Editing an antibody Fv against a PH domain-containing protein

The target is a PH domain-containing protein from Actinomycetes: MAKNGPVYDRREQYDQIVSGLLDGERVIAVYDAIGAGTGFIGITDLRVIIQDKSFIGKKVALVSVPYSKISSVAVVSNKSFGGSFFSTSSIAVTAGTHVHEIEFRGSDKAHHVHNVVLWHITR

The starting Fv, with its heavy chain (HC) and light chain (LC) each numbered sequentially: VH: EVQLQQSGADLVKPGASVKLSCTASGFTSTIYYIHWVKQRPEQGLEWIGRIVPQKGDTKYDPKFQGKATITTDTSSNTAYLQLSSLTSEDTAVYYCASYTIFSWFSLDYWGQGTSVTVSS VL: DIQMTQSPASLSASVGETVTITCRASGNIENILAWYQQKQGKSPQLLVYSADLLADGVPSRFSGSGSGTQYSLKINSLQPEDFGSYYCQHMHNGRATFGGGTKLEIK

Computed backbone of the complex, before any changes:
Amino acid sequence: MAKNGPVYDRREQYDQIVSGLLDGERVIAVYDAIGAGTGFIGITDLRVIIQDKSFIGKKVALVSVPYSKISSVAVVSNKSFGGSFFSTSSIAVTAGTHVHEIEFRGSDKAHHVHNVVLWHITR
Amino acid sequence: EVQLQQSGADLVKPGASVKLSCTASGFTSTIYYIHWVKQRPEQGLEWIGRIVPQKGDTKYDPKFQGKATITTDTSSNTAYLQLSSLTSEDTAVYYCASYTIFSWFSLDYWGQGTSVTVSS
Amino acid sequence: DIQMTQSPASLSASVGETVTITCRASGNIENILAWYQQKQGKSPQLLVYSADLLADGVPSRFSGSGSGTQYSLKINSLQPEDFGSYYCQHMHNGRATFGGGTKLEIK
């Protein structure tokens, strides 16, 4: 049990996750994503929740991927121009034939998500 | 909830080594890192290093390379900090601290501290 | 490597006053910042995580704020139990970096 509440980037994103939680489900983190197509990612004790913004007409979806349906999780680091330090990182969550990719500024939040998912799928 | 219990105070001579312990209890399966922090009298907090208990991976601040060695015994949920070639600069309180995979970026749990006094 | 510069190093205040402690990072830390309180002779205790989220049990008179490289801890209506030392801390790749600390003393 975490000593503190969940960590989140934006209250409005956190509130969207909370509104759809199952009884007893606990939020671990809600992180803002960069790039087109994905708004944010939530991780709970049961699942990964991804805001998909790729629909035409400004429709958005919250996609739930239970840990039991995740076959792999990867971290991909993107080199900055000139080959200096990484400026972004992505995680890739594979469920069935579908791959969910979420991009983050920096590497720290991506690694947090990666390790929480890894912990849950290796138990 | 996680609790960290540290070993008792040590009075040691210059040039010797000391090995401090930090034993975790509670929801220990969620602990990802054990960190060690030094605090000299009337001074601030200095990060020494950390270990990933399940993997044994360590990382140290450059100032403590060669001075500190962090190890674990996963069967007893215990982490160790060994300090070698002790000098008066090593006189300090040493804390262990940890967090779970759920909080990641803050040190949620702290041991009570172990006082090490190096005197001739 | 990110460096954390905390100010002021010491601060005197009276019960009931409002105080602000600041922490500057040498680069953008994406709100990955925590604040700790350490009373004399005790272990540090977490007050704020993720720059502005209160740890469980921390009174609402404490608040964190900031973004990018500039962060602050504010204590409204200072109480006798609030005197002690305060530290900011950043975490990157498993490395914790502490600010130099602020000693808050009763005036």
């Amino acid at each position: 049990m975490a000593k503190n509440g969940p960590v989140y980037d934006r209250r409005e994103q956190y509130d969207q996750i909370v509104s759809g939680l199952l009884d007893g489900e606990r939020v671990i983190a809600v992180y803002d994503a960069i790039g087109a197509g994905t708004g944010f990612i939530g991780i709970t004790d049961l699942r990964v929740i991804i805001q998909d913004k790729s629909f035409i007409g400004k429709k958005v979806a919250l996609v739930s991927v239970p840990y039991s349906k995740i076959s792999s999780v990867a971290v991909v680091s993107n080199k900055s121009f000139g080959g200096s330090f990484f400026s972004t990182s992505s995680i890739a969550v594979t469920a069935g034939t579908h791959v969910h990719e979420i991009e983050f500024r920096g590497s720290d939040k991506a690694h947090h998500v990666h390790n929480v998912v890894l912990w849950h799928i290796t138990r | 909830e996680v609790q960290l219990q540290q070993s008792g105070a040590d009075l040691v001579k210059p040039g010797a080594s000391v090995k401090l312990s930090c034993t975790a209890s509670g929801f220990t399966s969620t602990i990802y890192y054990i960190h060690w922090v030094k605090q000299r009298p009337e001074q601030g907090l200095e990060w020494i290093g950390r270990i990933v208990p399940q993997k044994g991976d360590t990382k140290y601040d450059p100032k403590f390379q060669g001075k500190a060695t962090i190890t674990t015994d996963t069967s007893s949920n215990t982490a160790y900090l060994q300090l070698s070639s002790l000098t008066s600069e090593d006189t300090a309180v040493y804390y262990c601290a940890s967090y779970t995979i759920f909080s990641w970026f803050s040190l949620d749990y702290w041991g009570q501290g172990t006082s090490v006094t190096v005197s001739s | 490597d990110i460096q954390m510069t905390q100010s002021p190093a010491s601060l005197s205040a009276s019960v009931g006053e409002t105080v602000t402690i600041t922490c500057r990072a040498s680069g953008n830390i994406e709100n990955i910042l925590a604040w700790y309180q350490q009373k004399q002779g005790k272990s540090p205790q977490l007050l704020v995580y993720s720059a502005d989220l209160l740890a469980d049990g921390v009174p609402s008179r404490f608040s964190g704020s900031g973004s990018g490289t500039q962060y602050s801890l504010k204590i409204n209506s200072l109480q006798p139990e609030d005197f002690g030392s305060y530290y900011c801390q950043h975490m990157h790749n498993g490395r914790a970096t502490f600010g130099g600390g602020t000693k808050l003393e009763i005036k």

All structures and effects here are computed predictions, and none has been confirmed by experiment.

1. Problem: In the starting design, our first baseline, HC T30 rests against target W119, and LC N93 hydrogen-bonds through its backbone to target D108. Classify the predicted effect of HC T30D with LC N93T on binding as increased, decreased or unchanged. Solution: Decreased, so the baseline stands. LC T93 keeps the backbone bond, while HC D30 leaves target W119 and bonds to the backbone of target M1. Giving up packing on an aromatic ring may cost something, though the edits are not tested separately.

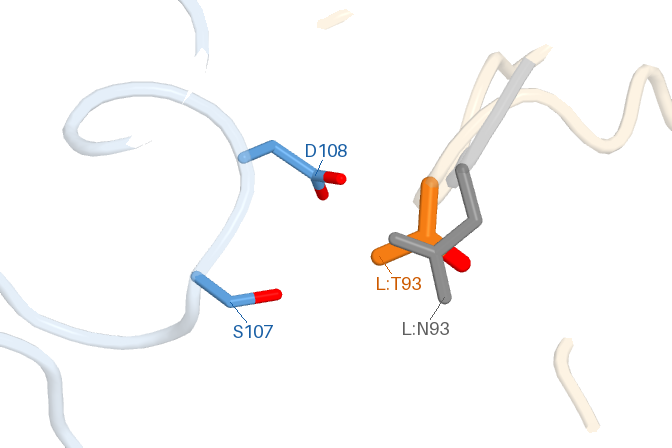
LC N93T beside target S107 and D108, with the old side chain gray, the new one orange and target residues blue, as in all close-ups. Here and below, any dashes link polar atoms that lie close in one sampled model; some don't hold up in repeat predictions, and the text doesn't count them.

2. Problem: HC F105 lies against target D108, K109 and H112. LC Y49, a framework residue, lines the target's N4–V7 loop and hydrogen-bonds to its backbone, while LC H92 bonds to target D108. Would HC F105M with LC Y49H/H92Y likely compromise the binder's hold? Solution: Yes, severely, by prediction. The variant cannot be placed reliably on the target and is dropped. All three edits alter rings at the interface, so any could be responsible.

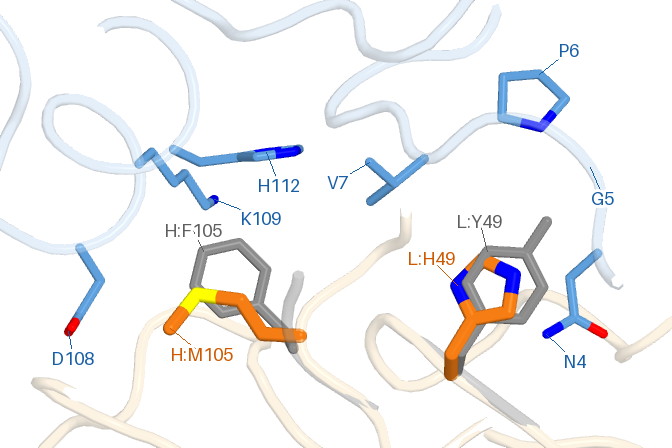
HC F105M and LC Y49H, laid onto the earlier design's pose, with target N4–V7, D108, K109 and H112.

3. Problem: HC D57 and T100 have no stable contact with the target, and LC S50, in CDR-L2, only brushes target V7. Relative to the baseline, is HC D57E/T100D with LC S50N a tighter or a looser binder? Solution: Tighter, as modelled, and it becomes the baseline. LC N50 sits against target V7 and hydrogen-bonds to the backbone of target Y8. HC D100 grazes target M1–K3, while HC E57 stays clear. The longer amide's reach to exposed backbone is a plausible source of the gain.

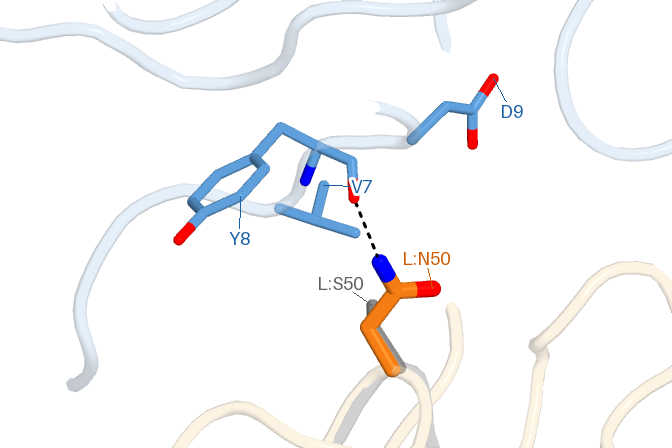
LC S50N beside target V7, Y8 and D9.

4. Problem: HC F102, in CDR-H3, nestles among target M1, I28, V116, W119 and H120, and HC Y109 leans on target K3. Is HC F102W/Y109S bad news for binding? Solution: Yes, the prediction is very bad news, and the baseline stays. No dependable pose emerges. Tryptophan may be too bulky for this largely hydrophobic patch, and serine offers little surface to the lysine's long side chain, but their shares are unknown.

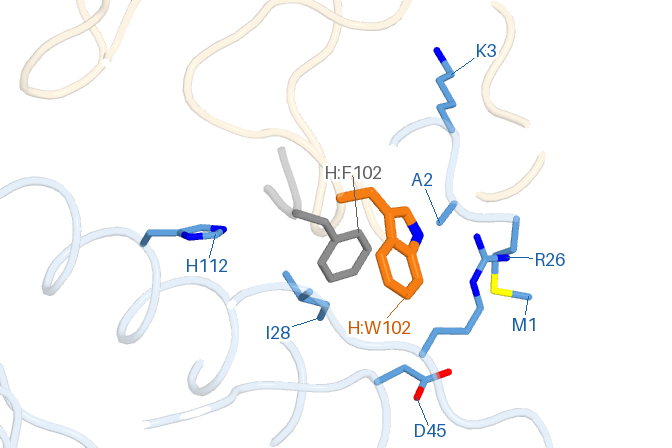
HC F102W with target M1, A2, K3, R26, I28, D45 and H112.

5. Problem: HC S29 skims target W119 and R123, HC W104 lies on the target helix at H112 and N115, and LC L53 covers target V7 and Y8. Is complex formation favoured or disfavoured by HC S29D/W104Y with LC L53V? Solution: Strongly disfavoured in the prediction, so the edits are discarded. The binder's position is too uncertain to read contacts from. Shrinking both the tryptophan and the leucine might leave gaps on separate parts of the target.

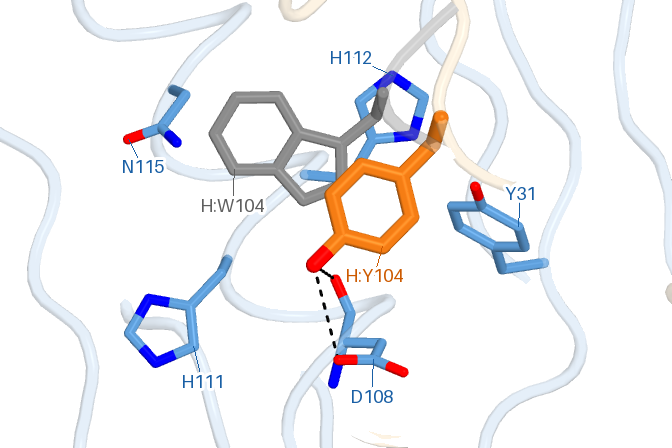
HC W104Y with target Y31, D108, H111, H112 and N115.

6. Problem: HC F102 occupies the patch around target I28, V116 and W119. LC E30 has a backbone hydrogen bond with target K109, and LC M91 just reaches target D108. Does HC F102K with LC E30D/M91S show enhanced affinity over the baseline? Solution: No, predicted affinity is greatly diminished, and the baseline remains. No trustworthy complex is obtained. The lysine is a natural suspect, since burying a charge among nonpolar side chains is costly, but the LC edits may contribute.

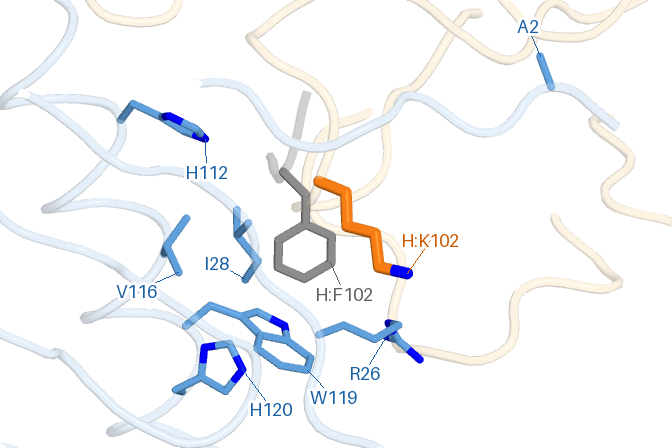
HC F102K with target A2, R26, I28, H112, V116, W119 and H120.

7. Problem: HC Y109 touches target K3, LC Y49 runs along target N4–V7, and LC N50 meets target V7 and the Y8 backbone. Classify the predicted effect of HC Y109F with LC Y49V/N50D on binding. Solution: Decreased, and nothing is kept. LC D50 preserves the asparagine's contacts, but LC V49 merely grazes target V7. HC F109 has no lasting contact, and HC D108 stops resting on target K3. Although HC W104 gains target H111, the weaker grip on the N-terminal loop probably matters more.

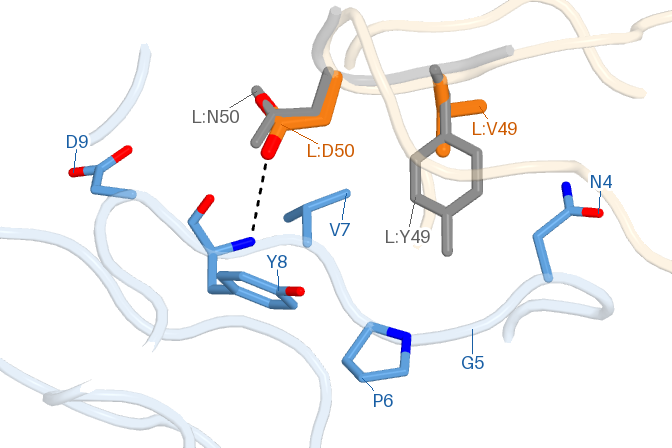
LC Y49V/N50D along target N4–D9.

8. Problem: HC Q54 and Y99 make no consistent target contact, and LC N93, in CDR-L3, bonds through its backbone to target D108. Would HC Q54G/Y99H with LC N93D likely compromise the binder's hold? Solution: Unlikely; the hold is predicted to tighten, and this becomes the baseline. HC G54 and H99 also stay off the target, and LC D93 keeps the same backbone bond. The contacts do not explain the gain.

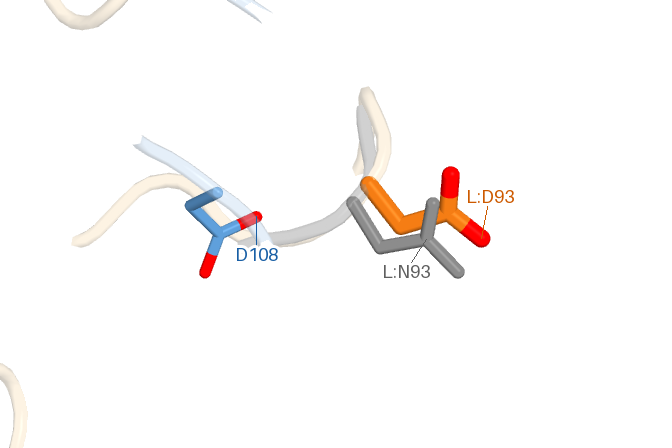
LC N93D beside target D108.

9. Problem: HC F105 and LC I32 both press on target D108 and K109, with the phenylalanine also reaching target H112. Relative to the baseline, is HC F105L with LC I32L a tighter or a looser binder? Solution: Much looser, by prediction, and it is set aside. HC L105 leaves those residues and only brushes target Y31. LC L32 retains target D108 alone, and LC E30 loses its bond to target K109. Both replacements are hydrophobic, which suggests that this end of the helix also demands a particular shape.

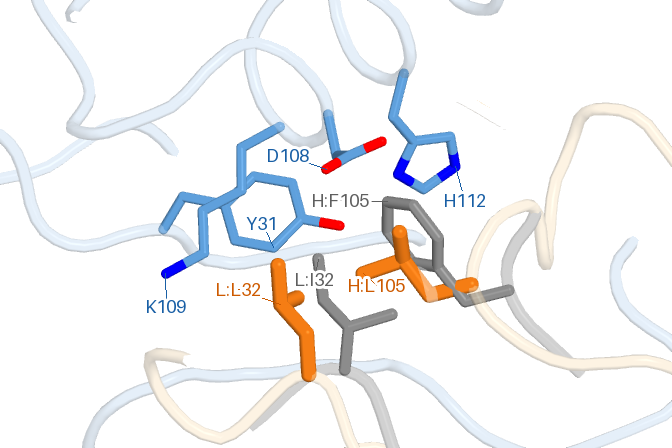
HC F105L and LC I32L with target Y31, D108, K109 and H112.

10. Problem: HC Y32 lightly touches target N115, and HC F105 covers target D108, K109 and H112. The binder's own HC D108 hydrogen-bonds to target K3 and N4. Is HC Y32V/F105H/D108G bad news for binding? Solution: Yes, the computed binding is far poorer, so the baseline holds. No credible arrangement is found. Histidine may be too small and polar to replace the phenyl ring, while glycine removes a bonding side chain and could loosen CDR-H3.

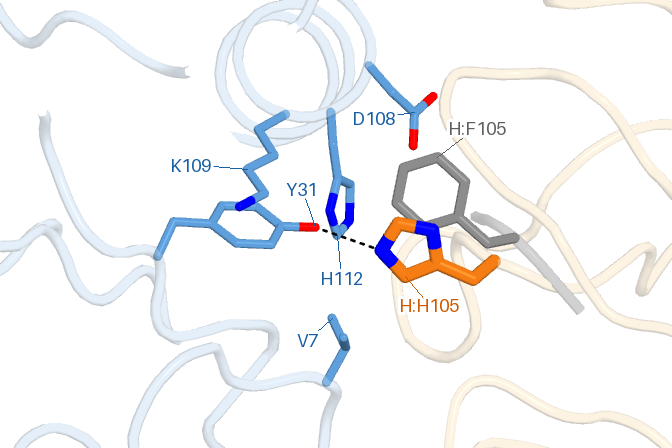
HC F105H with target V7, Y31, D108, K109 and H112.

11. Problem: HC S29 skims target W119 and R123, HC S103 skims target A2 and K3, and HC W104 rests on target H112 and N115. Is complex formation favoured or disfavoured by HC S29D/S103P/W104Q? Solution: Disfavoured, as modelled, and the edits are dropped. HC Q104 leaves the helix for the backbone of target G5, and HC D29 has no stable contact. HC P103 lies against target H112 and takes over a backbone bond to it from HC F102, which gains target H120. HC D108 loses its bond to target K3. The rearranged loop probably fails to make up for the tryptophan's broad face.

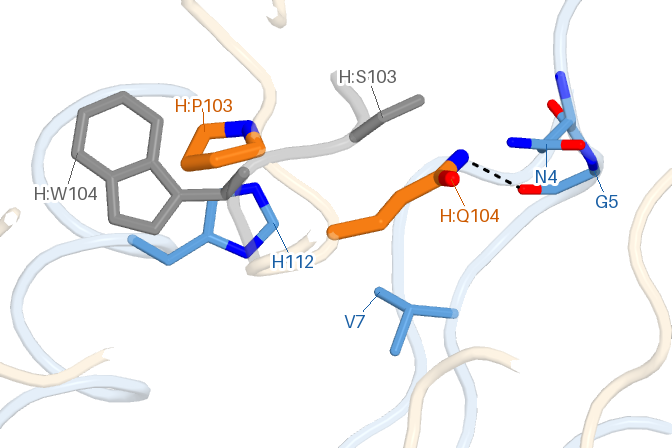
HC S103P/W104Q with target N4, G5, V7 and H112, the old binder laid onto the new pose.

12. Problem: LC I32 sits against target D108 and K109, and LC N50 engages target V7 and Y8. Does LC I32D/N50S show enhanced affinity over the baseline? Solution: No, predicted affinity is sharply diminished, and the baseline stays. The complex cannot be modelled with any assurance. The starting design docks with serine at LC 50, so suspicion falls mainly on the aspartate, which swaps nonpolar packing for a negative charge near target D108.

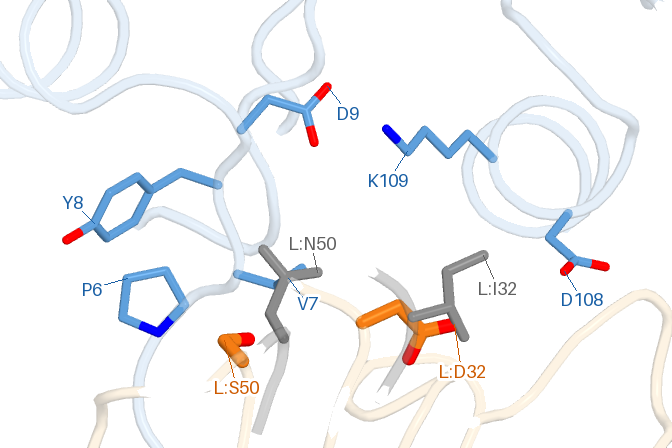
LC I32D/N50S with target P6–D9, D108 and K109.

13. Problem: HC P53 has no regular target contact. LC E30, in CDR-L1, lies against target R105 and bonds through its backbone to target K109. Classify the predicted effect of HC P53T with LC E30Y on binding. Solution: Increased, giving a new baseline. LC Y30 keeps both contacts and extends to target G106, while HC T53 stays off the target. The ring's wider surface beside the arginine may explain the gain, which comes despite HC T30 leaving target W119 and HC D108 losing its backbone bond to target K3.

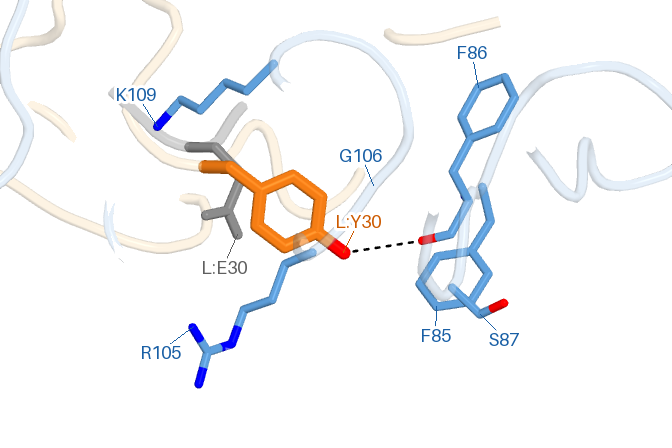
LC E30Y with target F85, F86, S87, R105, G106 and K109.

14. Problem: HC D100 grazes target M1, HC Y109 leans on target K3, and LC D56 touches target N4 and bonds to it through the backbone. Would HC D100W/Y109D with LC D56I likely compromise the binder's hold? Solution: Yes, the predicted hold weakens, so the baseline remains. HC D109 forms a salt bridge with target K3, LC I56 meets target K3 and N4 and bonds to the K3 backbone, and HC S106 bonds to target N4. However, HC W100 finds no steady partner, HC F102 loses target V116, and LC Y49 no longer rests on target P6. New bonds to a probably flexible terminus may not repay that lost packing.

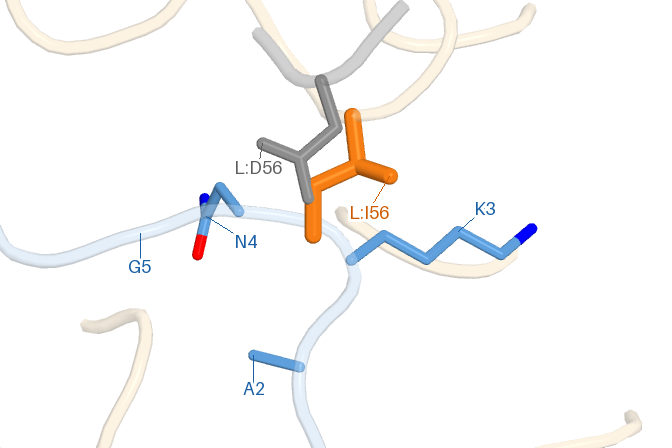
LC D56I beside target A2–G5.

15. Problem: LC Y49 lies along target N4, P6 and V7 and hydrogen-bonds to the backbone of target G5 and P6. LC D93 has a backbone bond to target D108. Relative to the baseline, is LC Y49K/D93N a tighter or a looser binder? Solution: Looser in the prediction, and it is not kept. LC K49 touches target N4 and V7 and bonds to the N4 and G5 backbone, but loses P6. HC D108 and LC L46 pick up target N4, and LC N93 keeps the backbone bond. Losing the ring against the proline may hurt, as may undoing an edit from round 8.

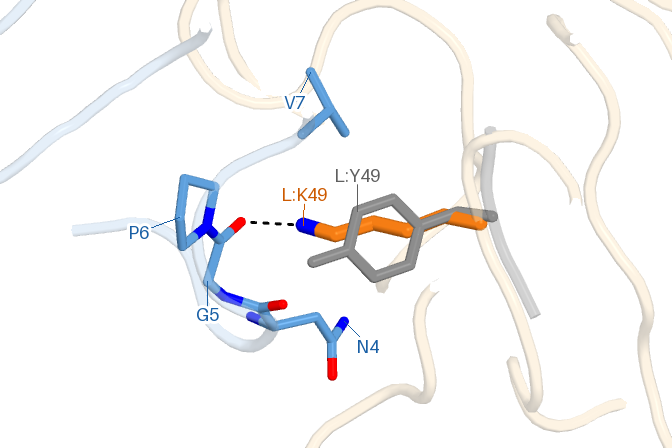
LC Y49K along target N4–V7.

The best design is the baseline from round 13, carrying HC P53T/Q54G/D57E/Y99H/T100D and LC E30Y/S50N/N93D. It is predicted to bind far better than the start, with a confidently modelled interface: VH: EVQLQQSGADLVKPGASVKLSCTASGFTSTIYYIHWVKQRPEQGLEWIGRIVTGKGETKYDPKFQGKATITTDTSSNTAYLQLSSLTSEDTAVYYCASHDIFSWFSLDYWGQGTSVTVSS VL: DIQMTQSPASLSASVGETVTITCRASGNIYNILAWYQQKQGKSPQLLVYNADLLADGVPSRFSGSGSGTQYSLKINSLQPEDFGSYYCQHMHDGRATFGGGTKLEIK

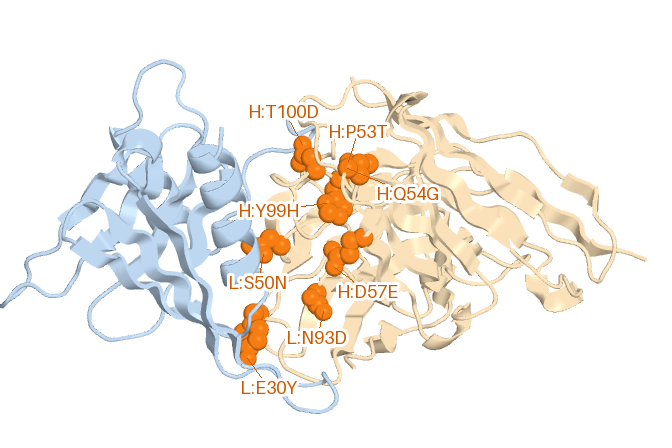
The whole final complex, with the target pale blue, the binder pale orange and side chains that differ from the start as orange spheres.

What does this target want from a binder? On its D108–W119 helix, the predictions favour closely fitted hydrophobic and aromatic side chains. HC I101 and F102 meet target W119, with the phenylalanine also reaching target I28 and V116. HC W104 covers target H112 and N115, while HC F105 and LC I32 share target D108 and K109. LC H92 and the backbone of LC D93 hydrogen-bond to target D108, and tyrosine at LC 30 suits neighbouring target R105 and G106.

On the target's N-terminal loop, the predictions favour packing combined with backbone hydrogen bonds: tyrosine at LC 49 along target N4–V7, asparagine at LC 50 and leucine at LC 53 beside target V7 and Y8, aspartate at LC 56 by target N4, and tyrosine at HC 109 against target K3.

They argue against replacing the rings at HC 102, 104, 105 and 109 or LC 49, even with similar residues, against charges at HC 102 or LC 32, and against trading packing for polar bonds to the terminus. Because every round combines edits, these preferences are inferences from groups of changes.